An exposed leucine, flanked by glutamates on a strongly acidic helix, was the most distinctive residue of the binding site on the probable transcriptional regulatory protein CFF8240_0424 from Campylobacter fetus subsp. fetus. A 70-residue minibinder laid two of its own helices against this helix and the adjoining strand.

Target sequence: MGRAFEYRRASKEARWDKMSKLFPKLSKAITVAAKEGGIDPDMNPKLRTAIATAKAQNMPKDNIDAAIKRANGKDSSDIKTIFYDGKAAHGVQIIVETATDNPTRTVANVKSIFSKNGGEMLPSGSLNFMFSRKAIFEVVKPSGDIEELELELIDAGLTDIEENDGTLTIYGDYTSFGTLSEGIEKMGLEVKKGSLQFIPNSTVNLDESAIGELERLLDKLEDDDDVQAVYTNIE

Starting binder sequence: DAARKALIRARFRAASGNYRHLIETTTDPRRRARHMDRYLKLARYFSEQLGEDVYSAALAFVLEVERRLQ

Structure prediction before any mutation:
Amino acid sequence: MGRAFEYRRASKEARWDKMSKLFPKLSKAITVAAKEGGIDPDMNPKLRTAIATAKAQNMPKDNIDAAIKRANGKDSSDIKTIFYDGKAAHGVQIIVETATDNPTRTVANVKSIFSKNGGEMLPSGSLNFMFSRKAIFEVVKPSGDIEELELELIDAGLTDIEENDGTLTIYGDYTSFGTLSEGIEKMGLEVKKGSLQFIPNSTVNLDESAIGELERLLDKLEDDDDVQAVYTNIE
Amino acid sequence: DAARKALIRARFRAASGNYRHLIETTTDPRRRARHMDRYLKLARYFSEQLGEDVYSAALAFVLEVERRLQ
């Protein structure tokens, strides 16, 4: 992950908690995972990982259970994942991940946020070659040398590992999400977060002034109720 | 035993390919240096496990990339 991405993540999560947006967004992630792969966590690695992510954020069990049940109801909304591509000043490229039961509302809101805050929505698929989709797991760093852990997880699909102050970030290709999730669990590692994310193939470096110009756009995108994540090529 | 050493070599070969790709494709100097450091640490660990030198080839690769980018 780039340095700017990590700074923005902490700010985003604190902002979402203050605005009471964190649990609704975690709930949507659980519901989407359950709709895609079934409501039984034992048979659905994406759902298990969404539940682990919510638990790490102190989401109550009742809220988690309700999110799973929403995926299986006869009158459940048709919530689905949709991605939008965009650009901003300074060569910044943006992918917006949404979870929505109303794509017409979502595309209108996202387009409006871009146009009002110094950006521009791009045609779908415009950024396909600029980002790579990866399975990404954050775990509590175990004691000992991480080289042994890295070796064991290579067979599960690990392609990169990163150490950050008591946390290991484990990367794999998006097709390895299931096997990597299972390998991590088999080793008894405590998962703090797991997801499929877009990682930029190339980055731009922005000074504080340029980052400041983009903050309003990125905050507005992140804070939209239909938006699950915002990915950029900012280092 | 021979089967255990073959597994360790296959795992290192896969990890080496991943790191060489990351090192060649990462444009940010700090991130590329991190990949190089991780690759060399892993190669040293494997050299100890195999009882044979995979570290020298990894180091030669890293030094060649650094020379090319200077």

That leucine, Leu151, formed a small nonpolar patch on the target with Ile154. Each step made one substitution in the template, the best binder design up to that point. All structures and binding effects described here were computed rather than measured, and remain predictions.

## Step 1: Phe12→Tyr

Predicted binding by the Phe12→Tyr variant surpassed that of the starting design. Phe12, in the binder's first helix, had no steady contact with the target, and the tyrosine only grazed the target's Leu151. So faint a contact did not readily explain the gain. The variant became the template.

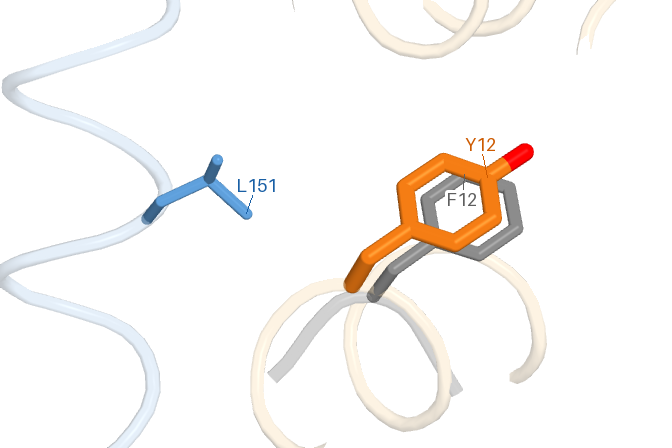
Phe12→Tyr beside the target's Leu151, with the old side chain in gray, the new one in orange and the target in blue. Here and below, any dashes link polar atoms that lie close in one sampled model; only those that persist from model to model count as bonds in the text.

## Step 2: Asn18→Ser

What Asn18→Ser produced was far weaker predicted binding. From the first helix, Asn18 had hydrogen-bonded to the backbone of the target's Leu158 and rested against its Thr159. The serine variant could not be placed reliably on the target. Serine is polar too, but was probably too short to span the same gap, and asparagine was retained.

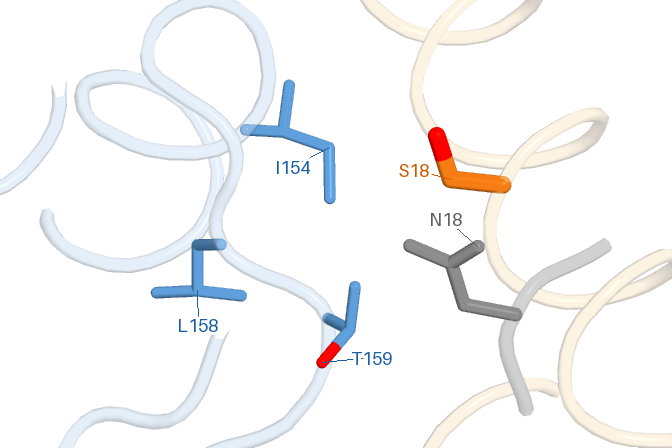
Asn18→Ser with the target's Ile154, Leu158 and Thr159.

## Step 3: Tyr45→Arg

Next came Tyr45→Arg, which greatly worsened modelled binding. Tyr45, in the second helix, had lain across the target's Asp145, Glu147, Glu148 and Leu151. Arginine kept the Glu147 contact and formed salt bridges with Asp145 and Glu148, but left Leu151, which the binder's Phe46 now touched. The binder's Arg34 also lost its salt bridge to the target's Glu162. The new charge pairs apparently could not replace the broad face of the ring, and the template was unchanged.

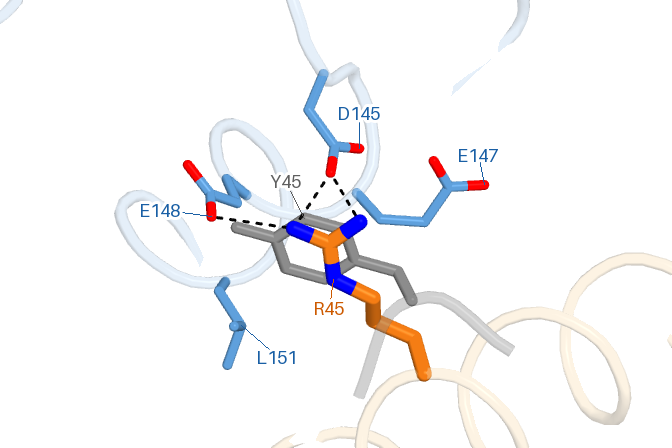
Tyr45→Arg with the target's Asp145, Glu147, Glu148 and Leu151.

## Step 4: Tyr45→Glu

The Tyr45→Glu variant, built from the same template, was predicted to be much the weaker binder. No dependable arrangement of the complex emerged. Glutamate removed the ring and would have brought a negative charge among three target carboxylates, so lost packing and repulsion were both plausible causes. Tyrosine stayed.

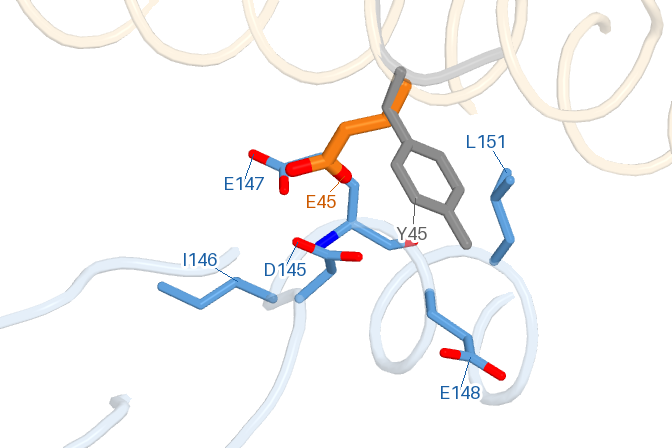
Tyr45→Glu, laid onto the template's pose, with the target's Asp145, Ile146, Glu147, Glu148 and Leu151.

## Step 5: Arg34→Lys

As a result of Arg34→Lys, computed affinity was neither appreciably gained nor lost. Arg34, in the second helix, had leaned on the target's Glu162 and formed a salt bridge with it, whereas lysine found no lasting partner. This suggested that the bridge contributed little, as is common where water competes for both charges. The template kept its arginine.

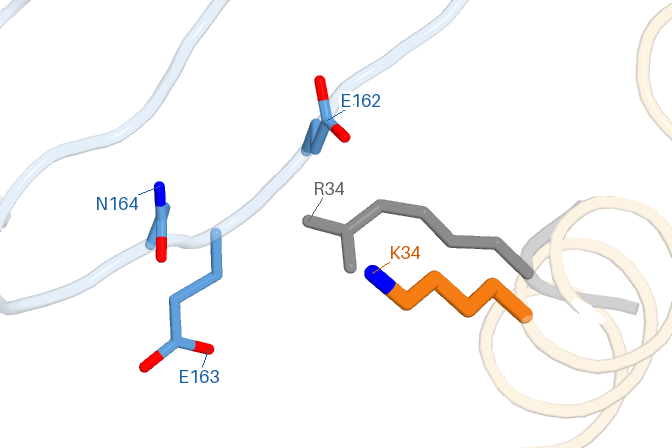
Arg34→Lys with the target's Glu162, Glu163 and Asn164.

## Step 6: Leu22→Phe

Leu22→Phe hurt predicted binding. Leu22, in the first helix, had touched Asp160 on the target's strand. Phenylalanine reached both Asp160 and Thr159, and the binder's His35 gained a hydrogen bond to Asp160. These added contacts did not account for the decline, although a rigid ring may have suited this polar stretch less well than leucine. The substitution was dropped.

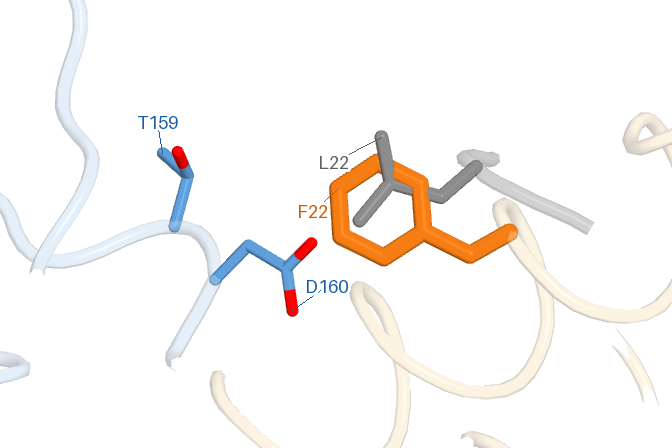
Leu22→Phe with the target's Thr159 and Asp160.

## Step 7: Leu42→Phe

Modelled binding by the Leu42→Phe variant trailed far behind that of the template. Leu42, in the second helix, had sat against the target's Glu147 and Leu151, while phenylalanine met Glu147 and Glu150. One turn along the binder, Tyr45 also came off Leu151 and hydrogen-bonded to the target's Asp145 and Glu148. The bulkier ring probably disturbed the fit around Leu151, and a new contact there from the binder's Ile8 did not compensate. Leucine was kept.

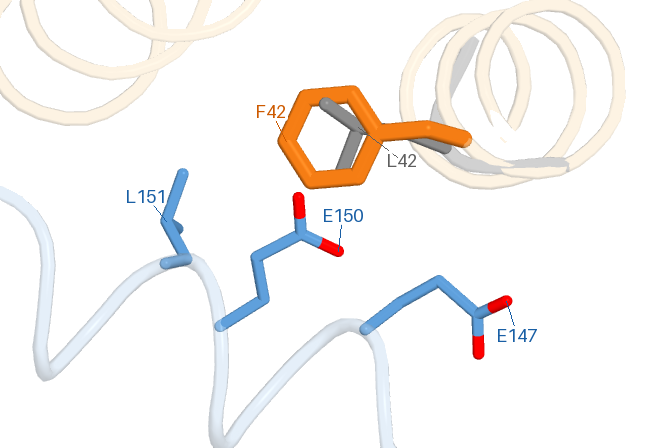
Leu42→Phe with the target's Glu147, Glu150 and Leu151.

## Step 8: Asn18→His

What Asn18→His yielded in the model was much weaker binding. Histidine preserved the hydrogen bond to the target's Leu158 backbone and the contact with Thr159, and also reached Ile154. Its neighbours rearranged, however: the binder's Arg11 stopped packing against the target's Ile154 and Asp155, and the binder's Leu22 shifted from Asp160 to Thr159. Side-chain size therefore seemed to matter here even with the hydrogen bond intact. The template stood.

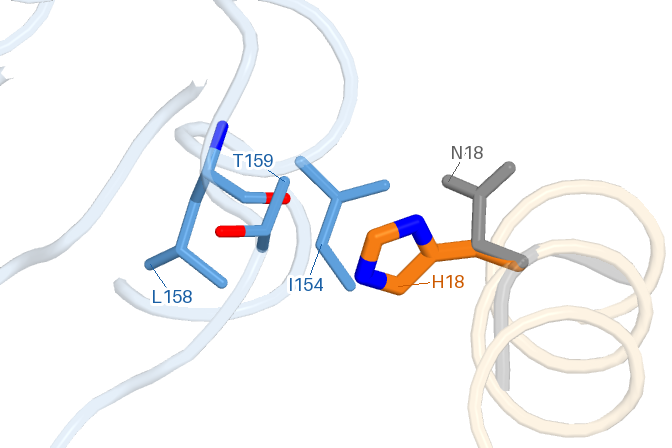
Asn18→His, with the old binder laid onto the new pose, beside the target's Ile154, Leu158 and Thr159.

## Step 9: Ala14→Tyr

Next came Ala14→Tyr, which worsened predicted binding. Ala14, in the first helix, had only brushed the target's Ile154, whereas tyrosine lay against it. Covering a nonpolar residue often helps, so the contacts left this result unexplained. Alanine remained in the template.

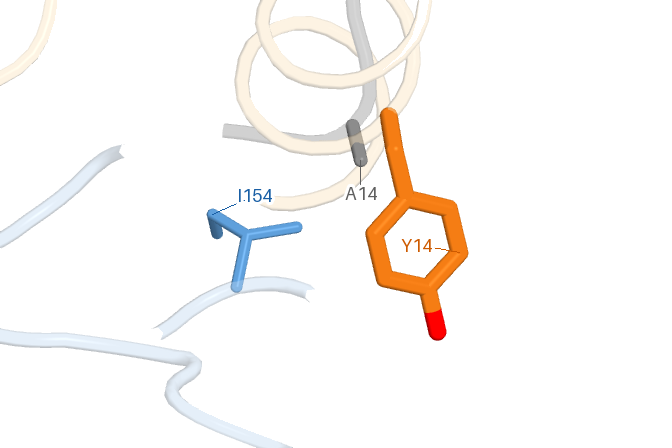
Ala14→Tyr with the target's Ile154.

## Step 10: Leu42→Lys

Built from the template, the Leu42→Lys variant was computed to be by far the weaker binder. Leucine had touched the target's Glu147 and Leu151, but with lysine the binder's position became uncertain. Although a positive charge might seem suited to the nearby glutamates, burying it against Leu151 would probably be costly. The variant was set aside.

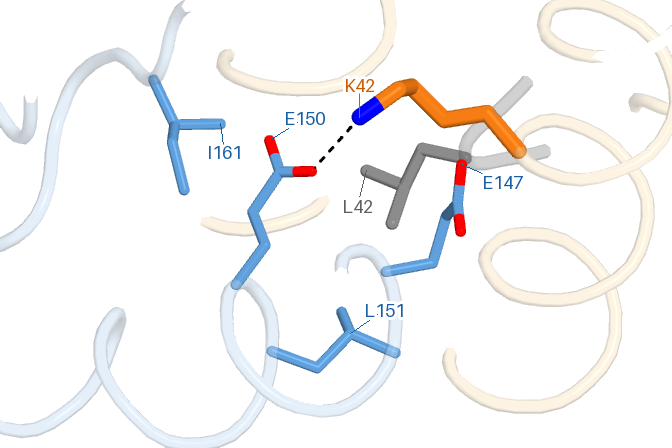
Leu42→Lys with the target's Glu147, Glu150, Leu151 and Ile161.

## Step 11: Arg11→Ile

As a result of Arg11→Ile, much predicted affinity was lost. Arg11, in the first helix, had stretched along the target's Leu151, Ile154 and Asp155 while forming salt bridges with Glu152 and Asp155. The variant gave no trustworthy complex. Short, branched and uncharged, isoleucine presumably could not serve both the nonpolar patch and its acidic rim. Arginine was retained.

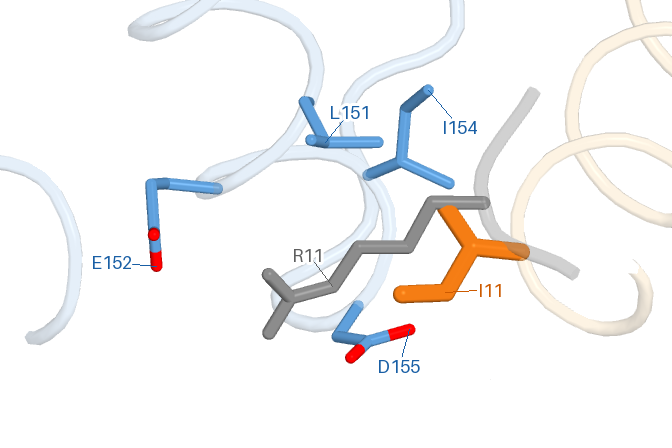
Arg11→Ile with the target's Leu151, Glu152, Ile154 and Asp155.

## Step 12: Leu42→His

Leu42→His severely hurt modelled binding. Leucine's contacts with the target's Glu147 and Leu151 gave way to a complex too uncertain to interpret. Together with the phenylalanine and lysine results, this implied a space suited to a compact aliphatic side chain and intolerant of rings or charge. The template did not change.

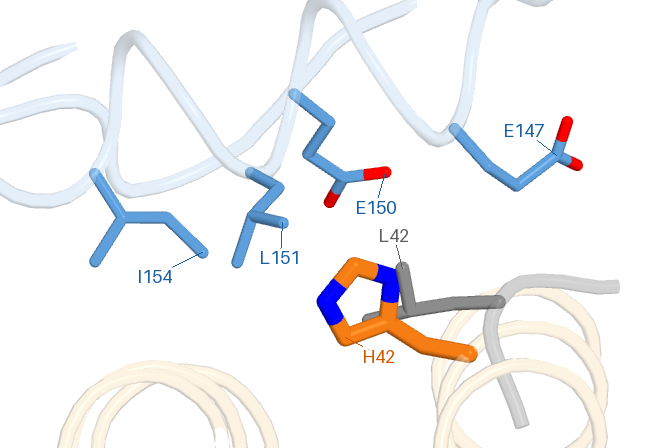
Leu42→His with the target's Glu147, Glu150, Leu151 and Ile154.

## Step 13: Asp28→Ser

Predicted binding by the Asp28→Ser variant surpassed that of the template. Asp28, in the loop between the binder's first two helices, had pressed its negative charge against the target's C-terminal Glu235. Serine hydrogen-bonded to Glu235 instead, and the binder's Arg30 gained a salt bridge to the same residue. Replacing repulsion with attraction was the likely benefit. The bridge from the binder's Arg34 to the target's Glu162 disappeared, consistent with its apparently minor role. This variant became the template.

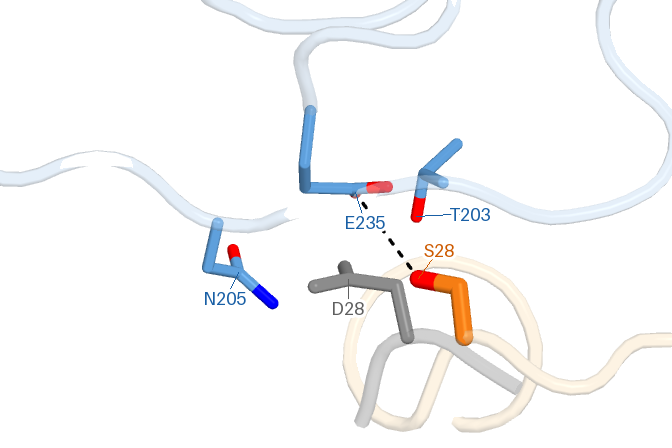
Asp28→Ser with the target's Thr203, Asn205 and Glu235.

## Step 14: Tyr45→Met

What Tyr45→Met produced in the new template was far weaker computed binding. Methionine kept the tyrosine's contacts with the target's Glu147, Glu148 and Leu151, but missed Asp145. The binder's Gln49 gained a hydrogen bond to Glu148, while its Arg31 lost one to the backbone of the target's Pro200. Merely reaching Leu151 thus appeared insufficient, perhaps because a flexible chain could not mimic a flat ring. The substitution was not carried forward.

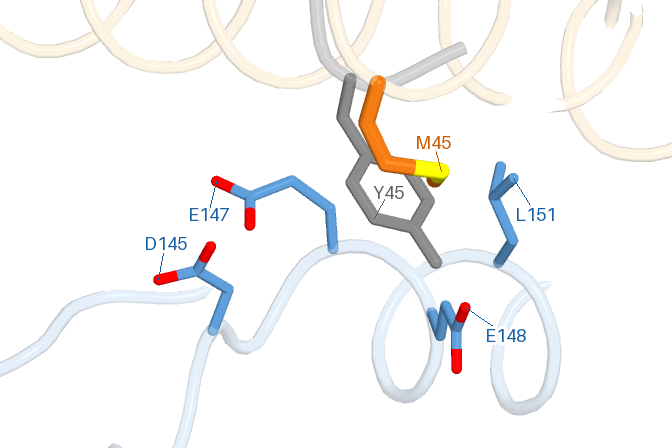
Tyr45→Met with the target's Asp145, Glu147, Glu148 and Leu151.

## Step 15: Tyr45→Ile

Then came Tyr45→Ile, which sharply worsened predicted binding. Of the tyrosine's partners on the target, isoleucine kept only Glu147. The binder's Phe46 picked up the target's Leu151, but its Arg11 and Ala15 lost their respective contacts with Leu151 and Ile154. Hydrophobicity without tyrosine's reach and shape seemed inadequate, and the template was kept.

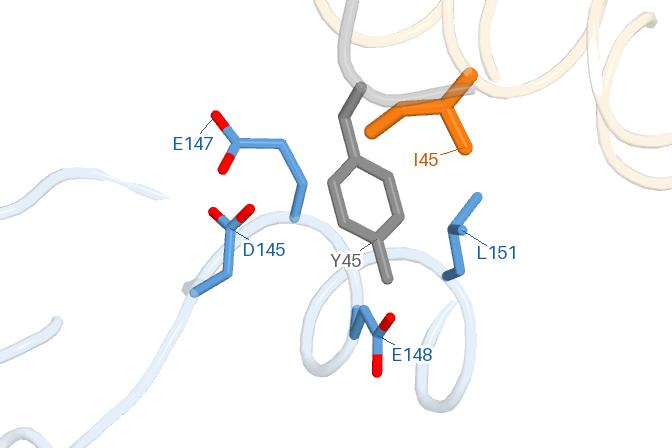
Tyr45→Ile with the target's Asp145, Glu147, Glu148 and Leu151.

## The resulting design and the target's preferences

The best design of the series carried Phe12→Tyr and Asp28→Ser. It was predicted to bind far better than the starting design, and its interface was modelled with confidence.

Final binder sequence: DAARKALIRARYRAASGNYRHLIETTTSPRRRARHMDRYLKLARYFSEQLGEDVYSAALAFVLEVERRLQ

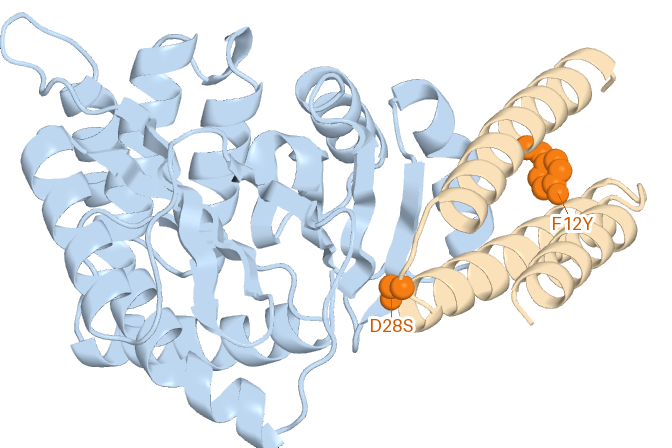
The whole final complex, with the target in pale blue, the binder in pale orange and the side chains that differ from the start as orange spheres.

The predictions favored a binder that fitted closely around the target's Leu151, with a long, positive arginine at position 11, a compact leucine at 42 and a broad tyrosine ring at 45. Beside the target's strand they favored a mid-sized polar asparagine at 18, although in the final model it retained only its contact with Thr159. The binder's Tyr19 and Arg38 engaged the target's Glu150 by a hydrogen bond and a salt bridge respectively, but were never varied, so their importance remained untested.

At the margins, the predictions preferred tyrosine to phenylalanine at binder position 12, tolerated lysine at 34, and favored a small, neutral hydrogen-bonding residue at 28. They disfavored acidic side chains facing the target's carboxylates and added rings at positions 14, 18, 22 and 42. Even on so acidic a surface, they also disfavored positive charge at 42 or 45, where it replaced a side chain that fitted against the target's Leu151.